# Fitting a minibinder to chorismate lyase

How does a helix grip a sheet whose exposed side chains mix grease with charge? This site on a Nostocales chorismate lyase presents aromatic and aliphatic groups, with polar residues beside them and in the surrounding loops. A binder must cover the hydrophobic surface without stranding polar groups away from water or a partner.

Target sequence, possibly one domain of the protein: MSQPVSLKNLFINGSFGSVVLGMNPEKVRLLLGIATAEYQYNLSNPDELMWVYGNIAFFFKNQVLAEIGWQTHIYTYEPYLPDAGLIPLDPWIICNGLTVVEAERELRRNSINFRKVTIPKGLTFEGDSVVELITSCNTRLIFRSYLNWQLEGFNLSKRFQIDTPLETFLEFYTY

Starting 64-residue minibinder: KYPEKVQKKVEEAIELVNKAFEEGKVSRKKLREEVLSAEGYTEEEKKIVLFEQFAAIMLVDFMR

Modelled complex:
């Protein structure tokens, strides 16, 4: 019986089932199976890949898993994995329509430590305000004011850590 | 590879993503609405284009 992957654990400890940042691509393929789609984003370096499982993206750089991400902008309500992979996914609270207030409440209820980062209106590319909730394991929930403070997505990467200076977040959103 | 009609729309959608990032004016909503409003495409064809657009956006976000 395959153990389900719980997205709650991604926010607690940075694990997607047994998959963690730093893992080599062959191990990820053994654990998750064949991806729904694979993209090579640097033709000069074949190790720079994005694999999509269902609607969840896994980014590889320097022969290791560097980032896991999901966004609501595609036509789906919640994160999912391919049926053929036979790995159940518990999305926890992660869905289209989740608000920043609801997410803060659930993180506190579950004793998950987080930092709230606010990017003021007028500095972002869309001209709106952004709130990120970044947990101690550096997994981020991203909320946008143009979405009525609803979830844009989640992301786990080494680029953004709970102690990352605000300037780095501003650079990401202001191009 | 997709049928030529769909492939051309995928390439157009990816180009619009890249152009939006180069201009610093990315709106996921506008990019999605352009695909959804396209005339002459089935819902299945639009799902394909939206999936490839999603992939392009994720890639650009990751690379910056």
């Amino acid at each position: 019986m395959s153990q389900p992957v719980s997205l709650k654990n991604l926010f607690i400890n940075g694990s997607f089932g047994s998959v963690v940042l730093g893992m080599n691509p062959e191990k990820v393929r053994l654990l998750l199976g064949i991806a729904t789609a694979e993209y090579q984003y640097n033709l000069s370096n074949p190790d720079e890949l994005m694999w999509v499982y269902g609607n969840i993206a896994f980014f590889f750089k320097n022969q290791v898993l560097a980032e896991i991400g999901w966004q609501t902008h595609i036509y789906t309500y919640e994160p999912y994995l391919p049926d053929a992979g036979l790995i159940p996914l518990d999305p926890w609270i992660i869905c289209n329509g989740l608000t920043v207030v609801e997410a803060e409440r659930e993180l506190r209820r579950n004793s998950i430590n987080f930092r709230k980062v606010t990017i003021p209106k007028g500095l972002t590319f869309e001209g709106d305000s952004v709130v990120e909730l970044i947990t101690s394991c550096n997994t981020r929930l991203i909320f946008r004011s143009y979405l009525n403070w609803q979830l844009e997505g989640f992301n786990l990467s080494k680029r953004f850590q709970i102690d990352t200076p605000l300037e780095t977040f501003l650079e990401f959103y202001t191009y | 590879k997709y049928p030529e009609k769909v492939q051309k729309k995928v390439e157009e959608a990816i180009e619009l993503v890249n152009k939006a990032f180069e201009e610093g004016k990315v709106s996921r909503k506008k990019l999605r609405e352009e695909v959804l409003s396209a005339e002459g495409y089935t819902e299945e064809e639009k799902k394909i284009v939206l999936f490839e657009q999603f992939a392009a956006i994720m890639l650009v976000d990751f690379m910056r």

Every structure and outcome here reflects a computed view of the interface, not an experiment. Each step mutates the parent, the best binder so far, and is compared with it. Residues belong to the binder unless marked as the target's.

## 1. V26L+D61R

Loop residue V26 grazes target F125 and E126; D61, in helix 3, hydrogen-bonds to target Q71 and touches F172. What does V26L+D61R do to binding?

It impairs predicted binding, so the parent stays. No reliable binding arrangement emerges, leaving the cause unresolved.

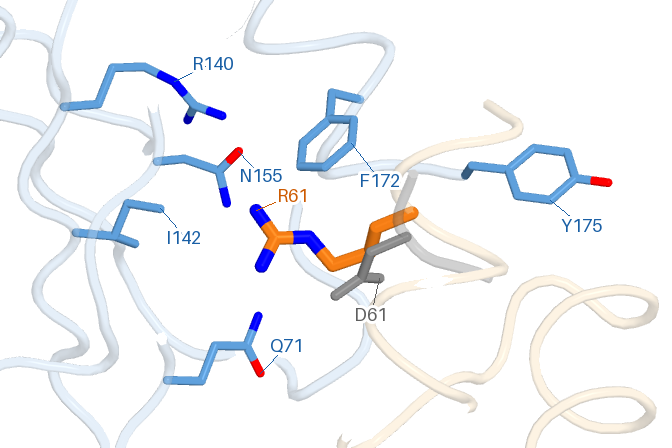
D61R near target Q71 and F172, with the old side chain gray, the new one orange and target residues blue. These views use one predicted model apiece and draw its polar contacts as dashes; the text follows the consensus of the predictions, so the two can differ.

## 2. R28N

R28, in helix 2, hydrogen-bonds to target Q71 and forms a salt bridge with target E152. How does R28N affect complex formation?

It is predicted to have little effect, and the parent stays. N28 instead makes a backbone hydrogen bond to target E126, which may offset the losses.

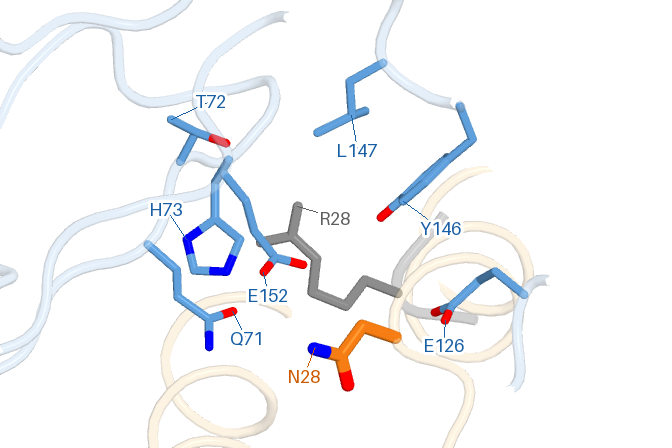
R28N near target Q71, E126 and E152.

## 3. K25M

Loop residue K25 rests on target F125. With K25M as the only difference, would binding remain the same?

Yes, roughly, in the prediction, so K25 stays. M25 finds no lasting contact, but R64 picks up target F125, perhaps compensating.

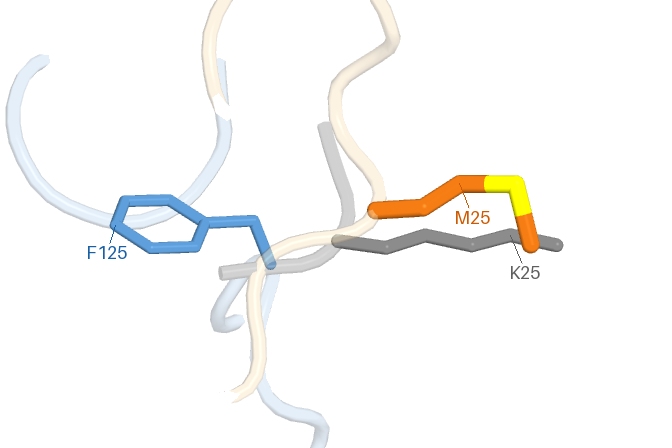
K25M beside target F125.

## 4. A20L

A20, in helix 1, has no consistent target contact. Can A20L be regarded as beneficial for engagement?

No, it is predicted to be highly detrimental and is dropped. The binder cannot be placed reliably. Target contacts offer no explanation; leucine may crowd the binder's own fold.

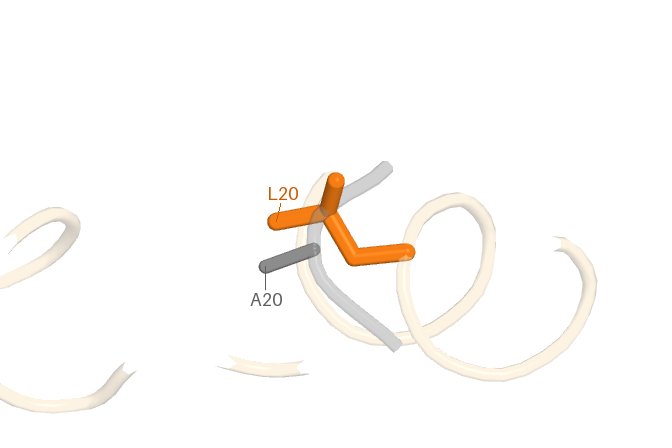
A20L, with no target residue close enough to draw.

## 5. V26L+S27D

Loop residues V26 and S27 both brush target F125 and E126. Is V26L+S27D an improvement or a regression?

Neither: modelled binding is on par, and the parent stays. L26 still touches only lightly, D27 meets target F125 but nears the like charge of E126, and F51 loses target A37. Tolerance of V26L here casts suspicion on D61R in step 1.

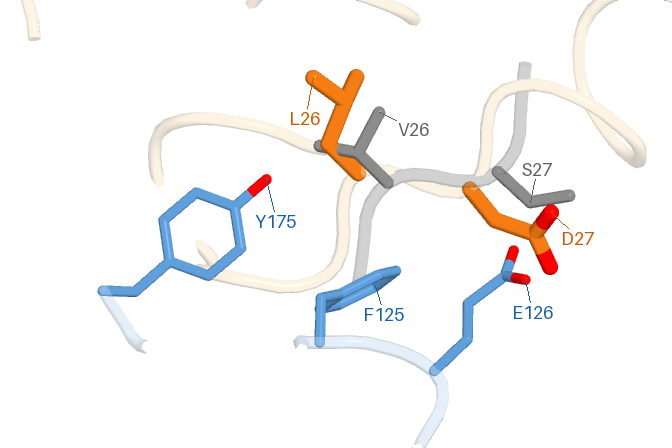
V26L+S27D near target F125, E126 and Y175.

## 6. L50I

L50, in helix 3, lies against target Y75. What is the binding outcome of L50I?

No meaningful shift is predicted, so L50 stays. I50 adds target H73 while F51 loses target A37, plausibly an even trade.

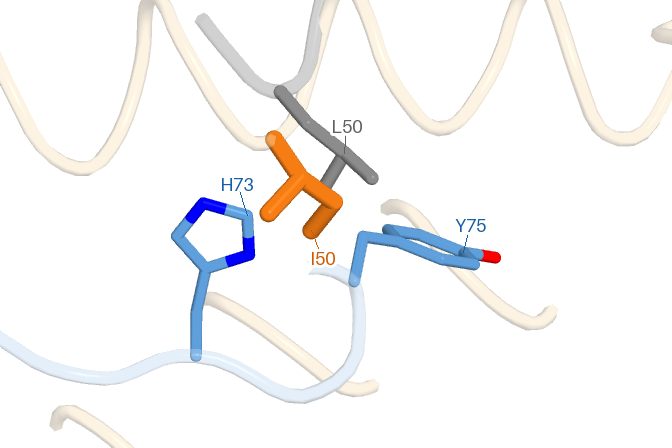
L50I beside target H73 and Y75.

## 7. A55L

A55, in helix 3, touches Y39 on the target's sheet. What does A55L do to binding?

It enhances predicted binding and is carried forward. L55 reaches target V52 as well as Y39, probably burying hydrophobic surface that alanine leaves open. Nearby F51, M58 and L59 each exchange a partner.

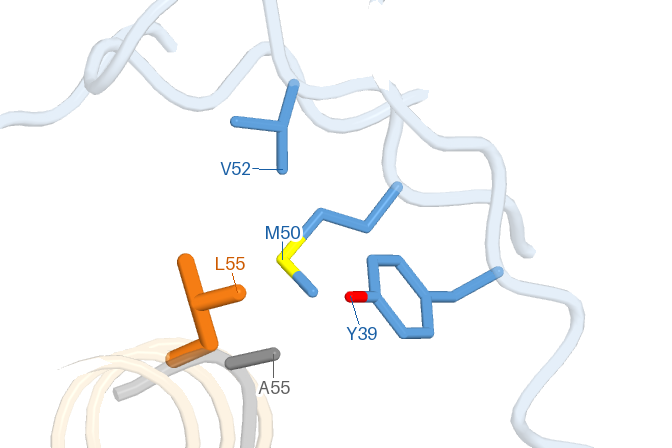
A55L near target Y39, M50 and V52.

## 8. F21A+L59V

F21, in helix 1, contacts target Y175; L59, in helix 3, contacts target Y41 and F59. How does F21A+L59V affect complex formation?

Complex formation is predicted to be favoured, and both mutations join the parent. A21 has no lasting contact, while V59 adds target M50. M58 trades target W70 for A57 and F59, and K46 reaches target Y75. Valine may seat the helix better, but neither mutation is tested alone.

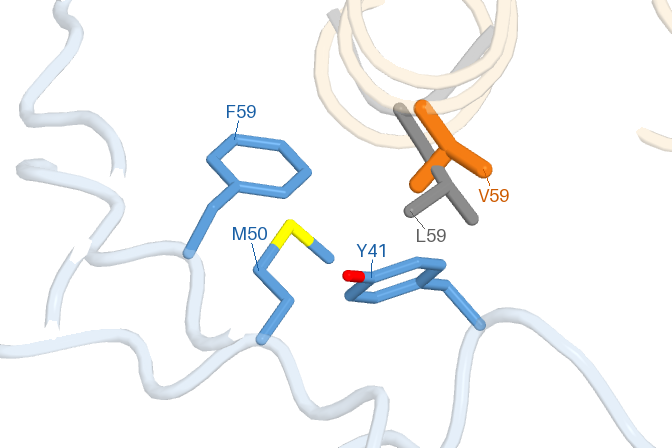
L59V near target Y41, M50 and F59.

## 9. L55Y+V59I

L55 now covers target Y39, M50 and V52; V59 covers target Y41, M50 and F59. Would binding remain the same with L55Y+V59I?

No, it is expected to decrease, so the parent stays. Y55 gains target A57 and a hydrogen bond to the target's N55 backbone, but loses Y39. I59 loses target F59, and E43 and K46 leave target Y75. The combined bulk may displace the helix.

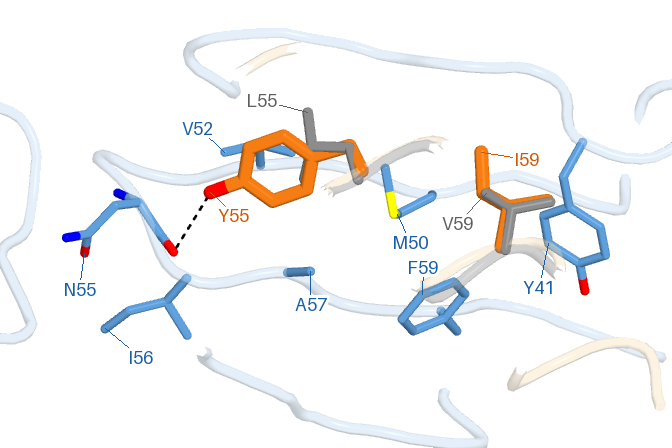
L55Y+V59I near target Y41, M50, V52, N55 and F59.

## 10. D61R+R64K

D61 touches target F172 and makes a backbone hydrogen bond to target R159. Terminal R64 contacts target F172 and Y175, hydrogen-bonding to the F172 backbone. Is D61R+R64K beneficial for engagement?

No, it is predicted to be strongly detrimental and is discarded. K64 preserves those contacts, while R61 pairs with target E152 but approaches positively charged target R144. L36 and E43 lose target Y75. Charge reversal is a plausible cause, though not isolated.

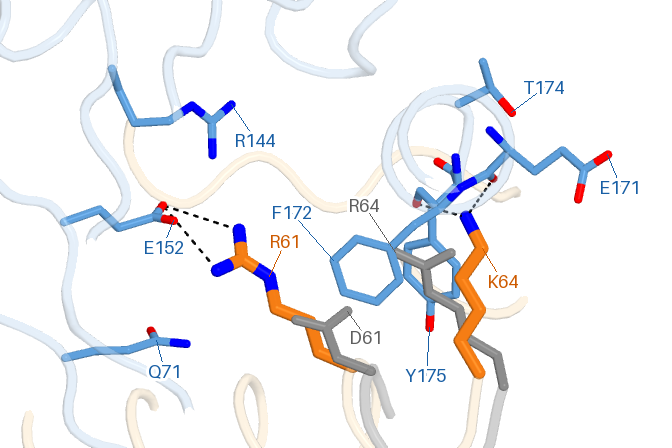
D61R+R64K near target R144, E152, F172 and Y175.

## 11. L55H

L55 sits against target Y39, M50 and V52. Is L55H an improvement or a regression?

It is a predicted regression, so leucine stays. Like tyrosine, histidine loses target Y39, suggesting that flat, partly polar side chains suit this patch less well.

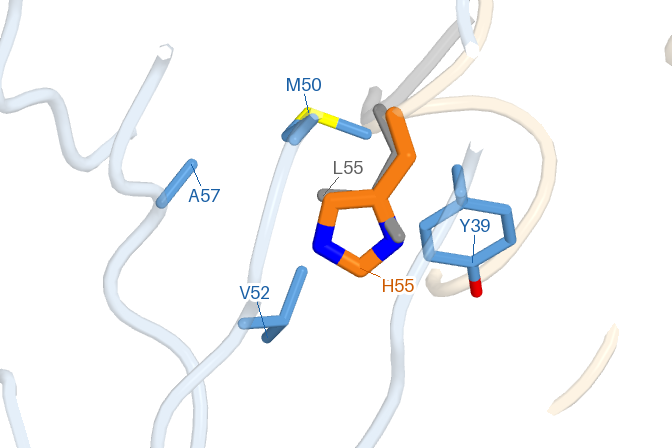
L55H near target Y39, M50 and V52.

## 12. R64M

R64 touches target F172 and Y175 and bonds to the F172 backbone. What is the binding outcome of R64M?

A reduction is predicted, and R64 stays. M64 retains only the packing against target F172, probably because its side chain cannot donate a hydrogen bond.

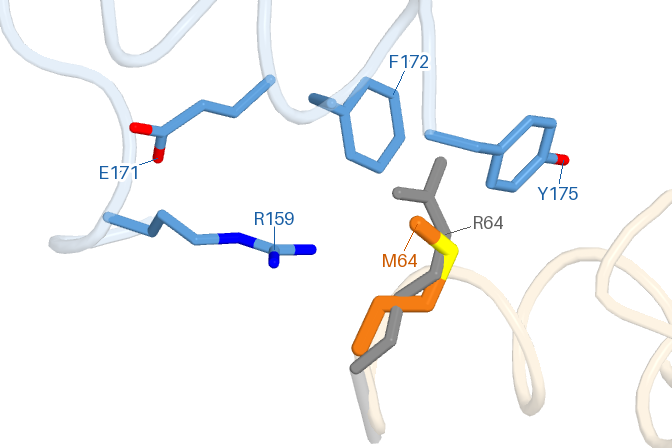
R64M near target R159, F172 and Y175.

## 13. S27R+R64I

S27 now touches target F125 and hydrogen-bonds to target E126; R64 holds target F172 and Y175. What does S27R+R64I do to binding?

It impairs modelled binding and is set aside. R27 keeps only target F125, I64 keeps only target Y175, and K46 loses target Y75. The lost hydrogen bond at either position could contribute.

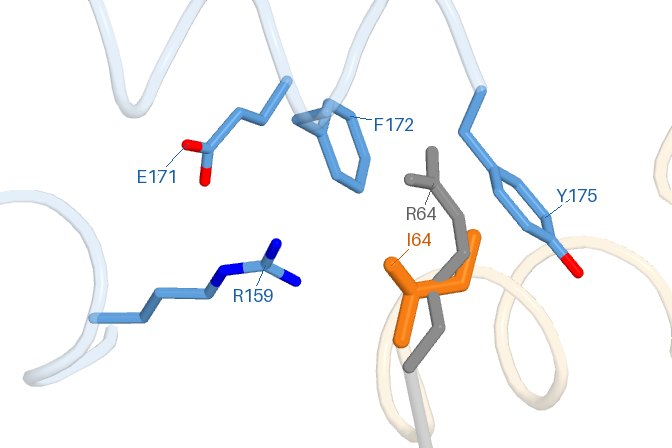
R64I near target R159, F172 and Y175.

## 14. M58I+D61W

M58, in helix 3, lies over target A57, F59 and G69; D61 engages target R159 and F172. How does M58I+D61W affect complex formation?

Complex formation is predicted to be strongly disfavoured, so the parent stays. I58 touches target F59 and Q71, while W61 touches target F172 and Y173 without the R159 bond. L36 and E43 lose target Y75. Branching at 58, or bulk and lost charge at 61, may be responsible.

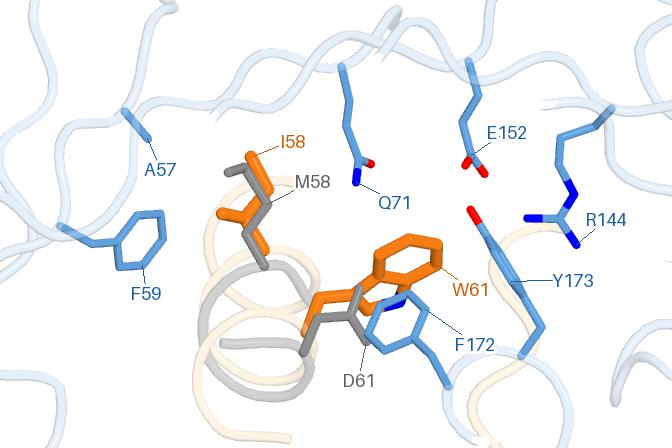
M58I+D61W near target F59, Q71, F172 and Y173.

## 15. K46I+M63F

In helix 3, K46 contacts target Y75, and M63 contacts target Y41 and N42. Would binding remain the same with K46I+M63F?

No, it is predicted to fall sharply, and the parent stays. Without a dependable structure of the complex, contacts cannot explain the fall or assign it to either mutation.

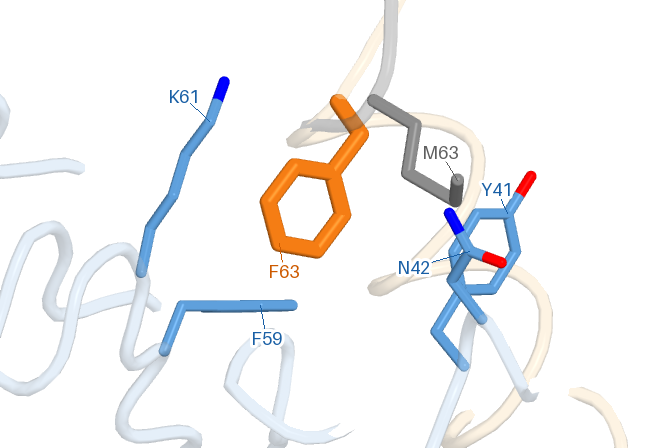
M63F near target Y41 and N42.

## 16. F62W

F62, in helix 3, nestles among target Y41, F59, K61, A66 and E67. Can F62W be regarded as beneficial?

No, it is detrimental to predicted binding, so F62 stays. W62 keeps these partners and adds a hydrogen bond to target Y41, while K46 loses target Y75. The local contacts do not explain the decline.

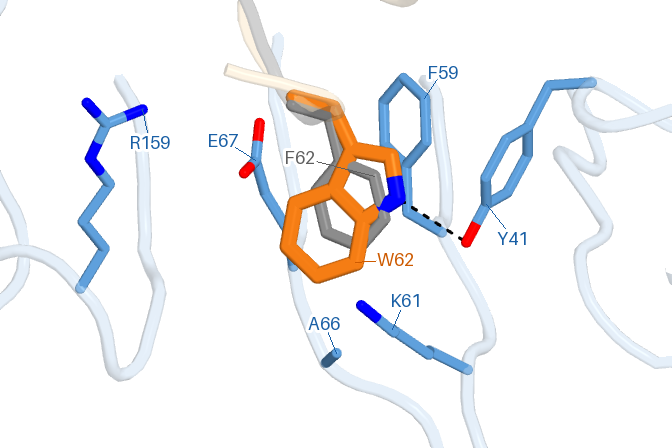
F62W among target Y41, F59, K61, A66 and E67.

## 17. F54T

F54, in helix 3, leans on target Q71. Is F54T an improvement or a regression?

It is a predicted improvement and becomes the parent. T54 only skims target Q71 and H73, but D61 regains its hydrogen bond to target Q71, and M58 trades target A57 for W70. Removing the ring may let these neighbours settle.

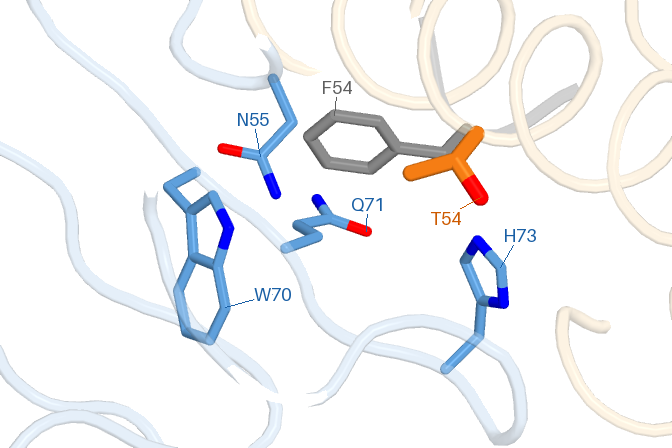
F54T near target W70, Q71 and H73.

## 18. E43D

E43, in helix 3, hydrogen-bonds to target Y75. What is the binding outcome of E43D?

No meaningful shift is computed, so E43 stays. D43 keeps the bond and also rests against target Y75, while R32 and T54 gain contacts with target Q71. Either carboxylate appears adequate.

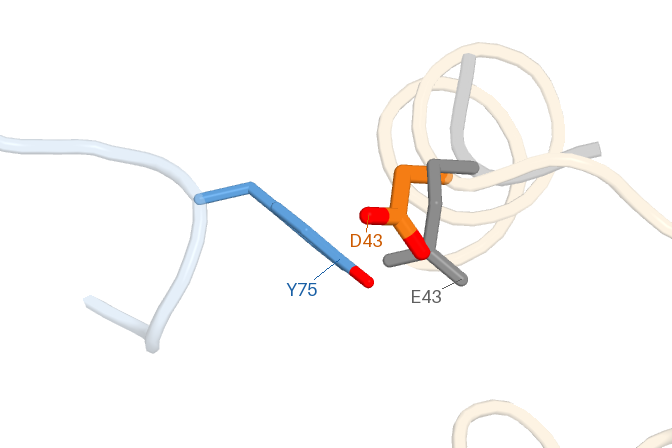
E43D beside target Y75.

## What the target wants

The best design carries F21A+F54T+A55L+L59V. It ranks far above the start, with a confidently predicted interface.

Final sequence: KYPEKVQKKVEEAIELVNKAAEEGKVSRKKLREEVLSAEGYTEEEKKIVLFEQTLAIMVVDFMR

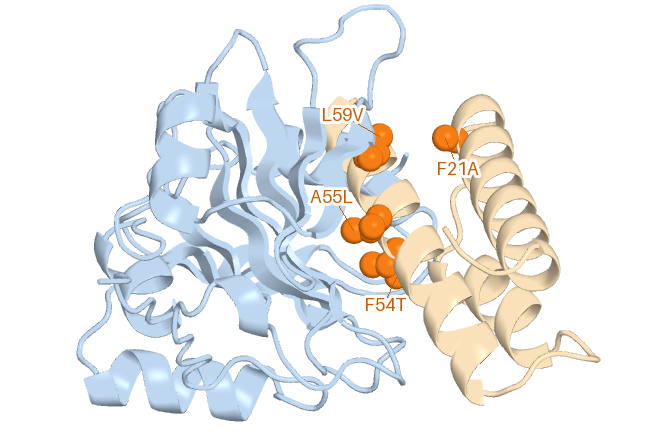
The final complex, with the target pale blue, the binder pale orange and side chains that differ from the start as orange spheres.

The predictions favour a fitted hydrophobic face on helix 3. Leucine at 55, against target Y39, M50 and V52, outranks alanine and histidine. M58, V59 and F62 surround target F59, and phenylalanine outranks tryptophan at 62. Beside target Q71, position 54 does better with small, polar threonine than with phenylalanine. Support for A21, M58 and V59 comes only from paired mutations.

Around that face, the predictions favour polar partners: D61 by target Q71, a hydrogen-bond donor such as R64 for the target's F172 backbone, and either acid at 43 for target Y75. Positions 25, 28 and 50 tolerate the substitutions tried.

They argue against leucine at 20, hydrophobic replacements at 64, K46I+M63F and, less certainly because partner mutations are involved, tyrosine at 55 and bulky or positive residues at 61. Here, fit appears to matter more than added size or an extra hydrogen bond.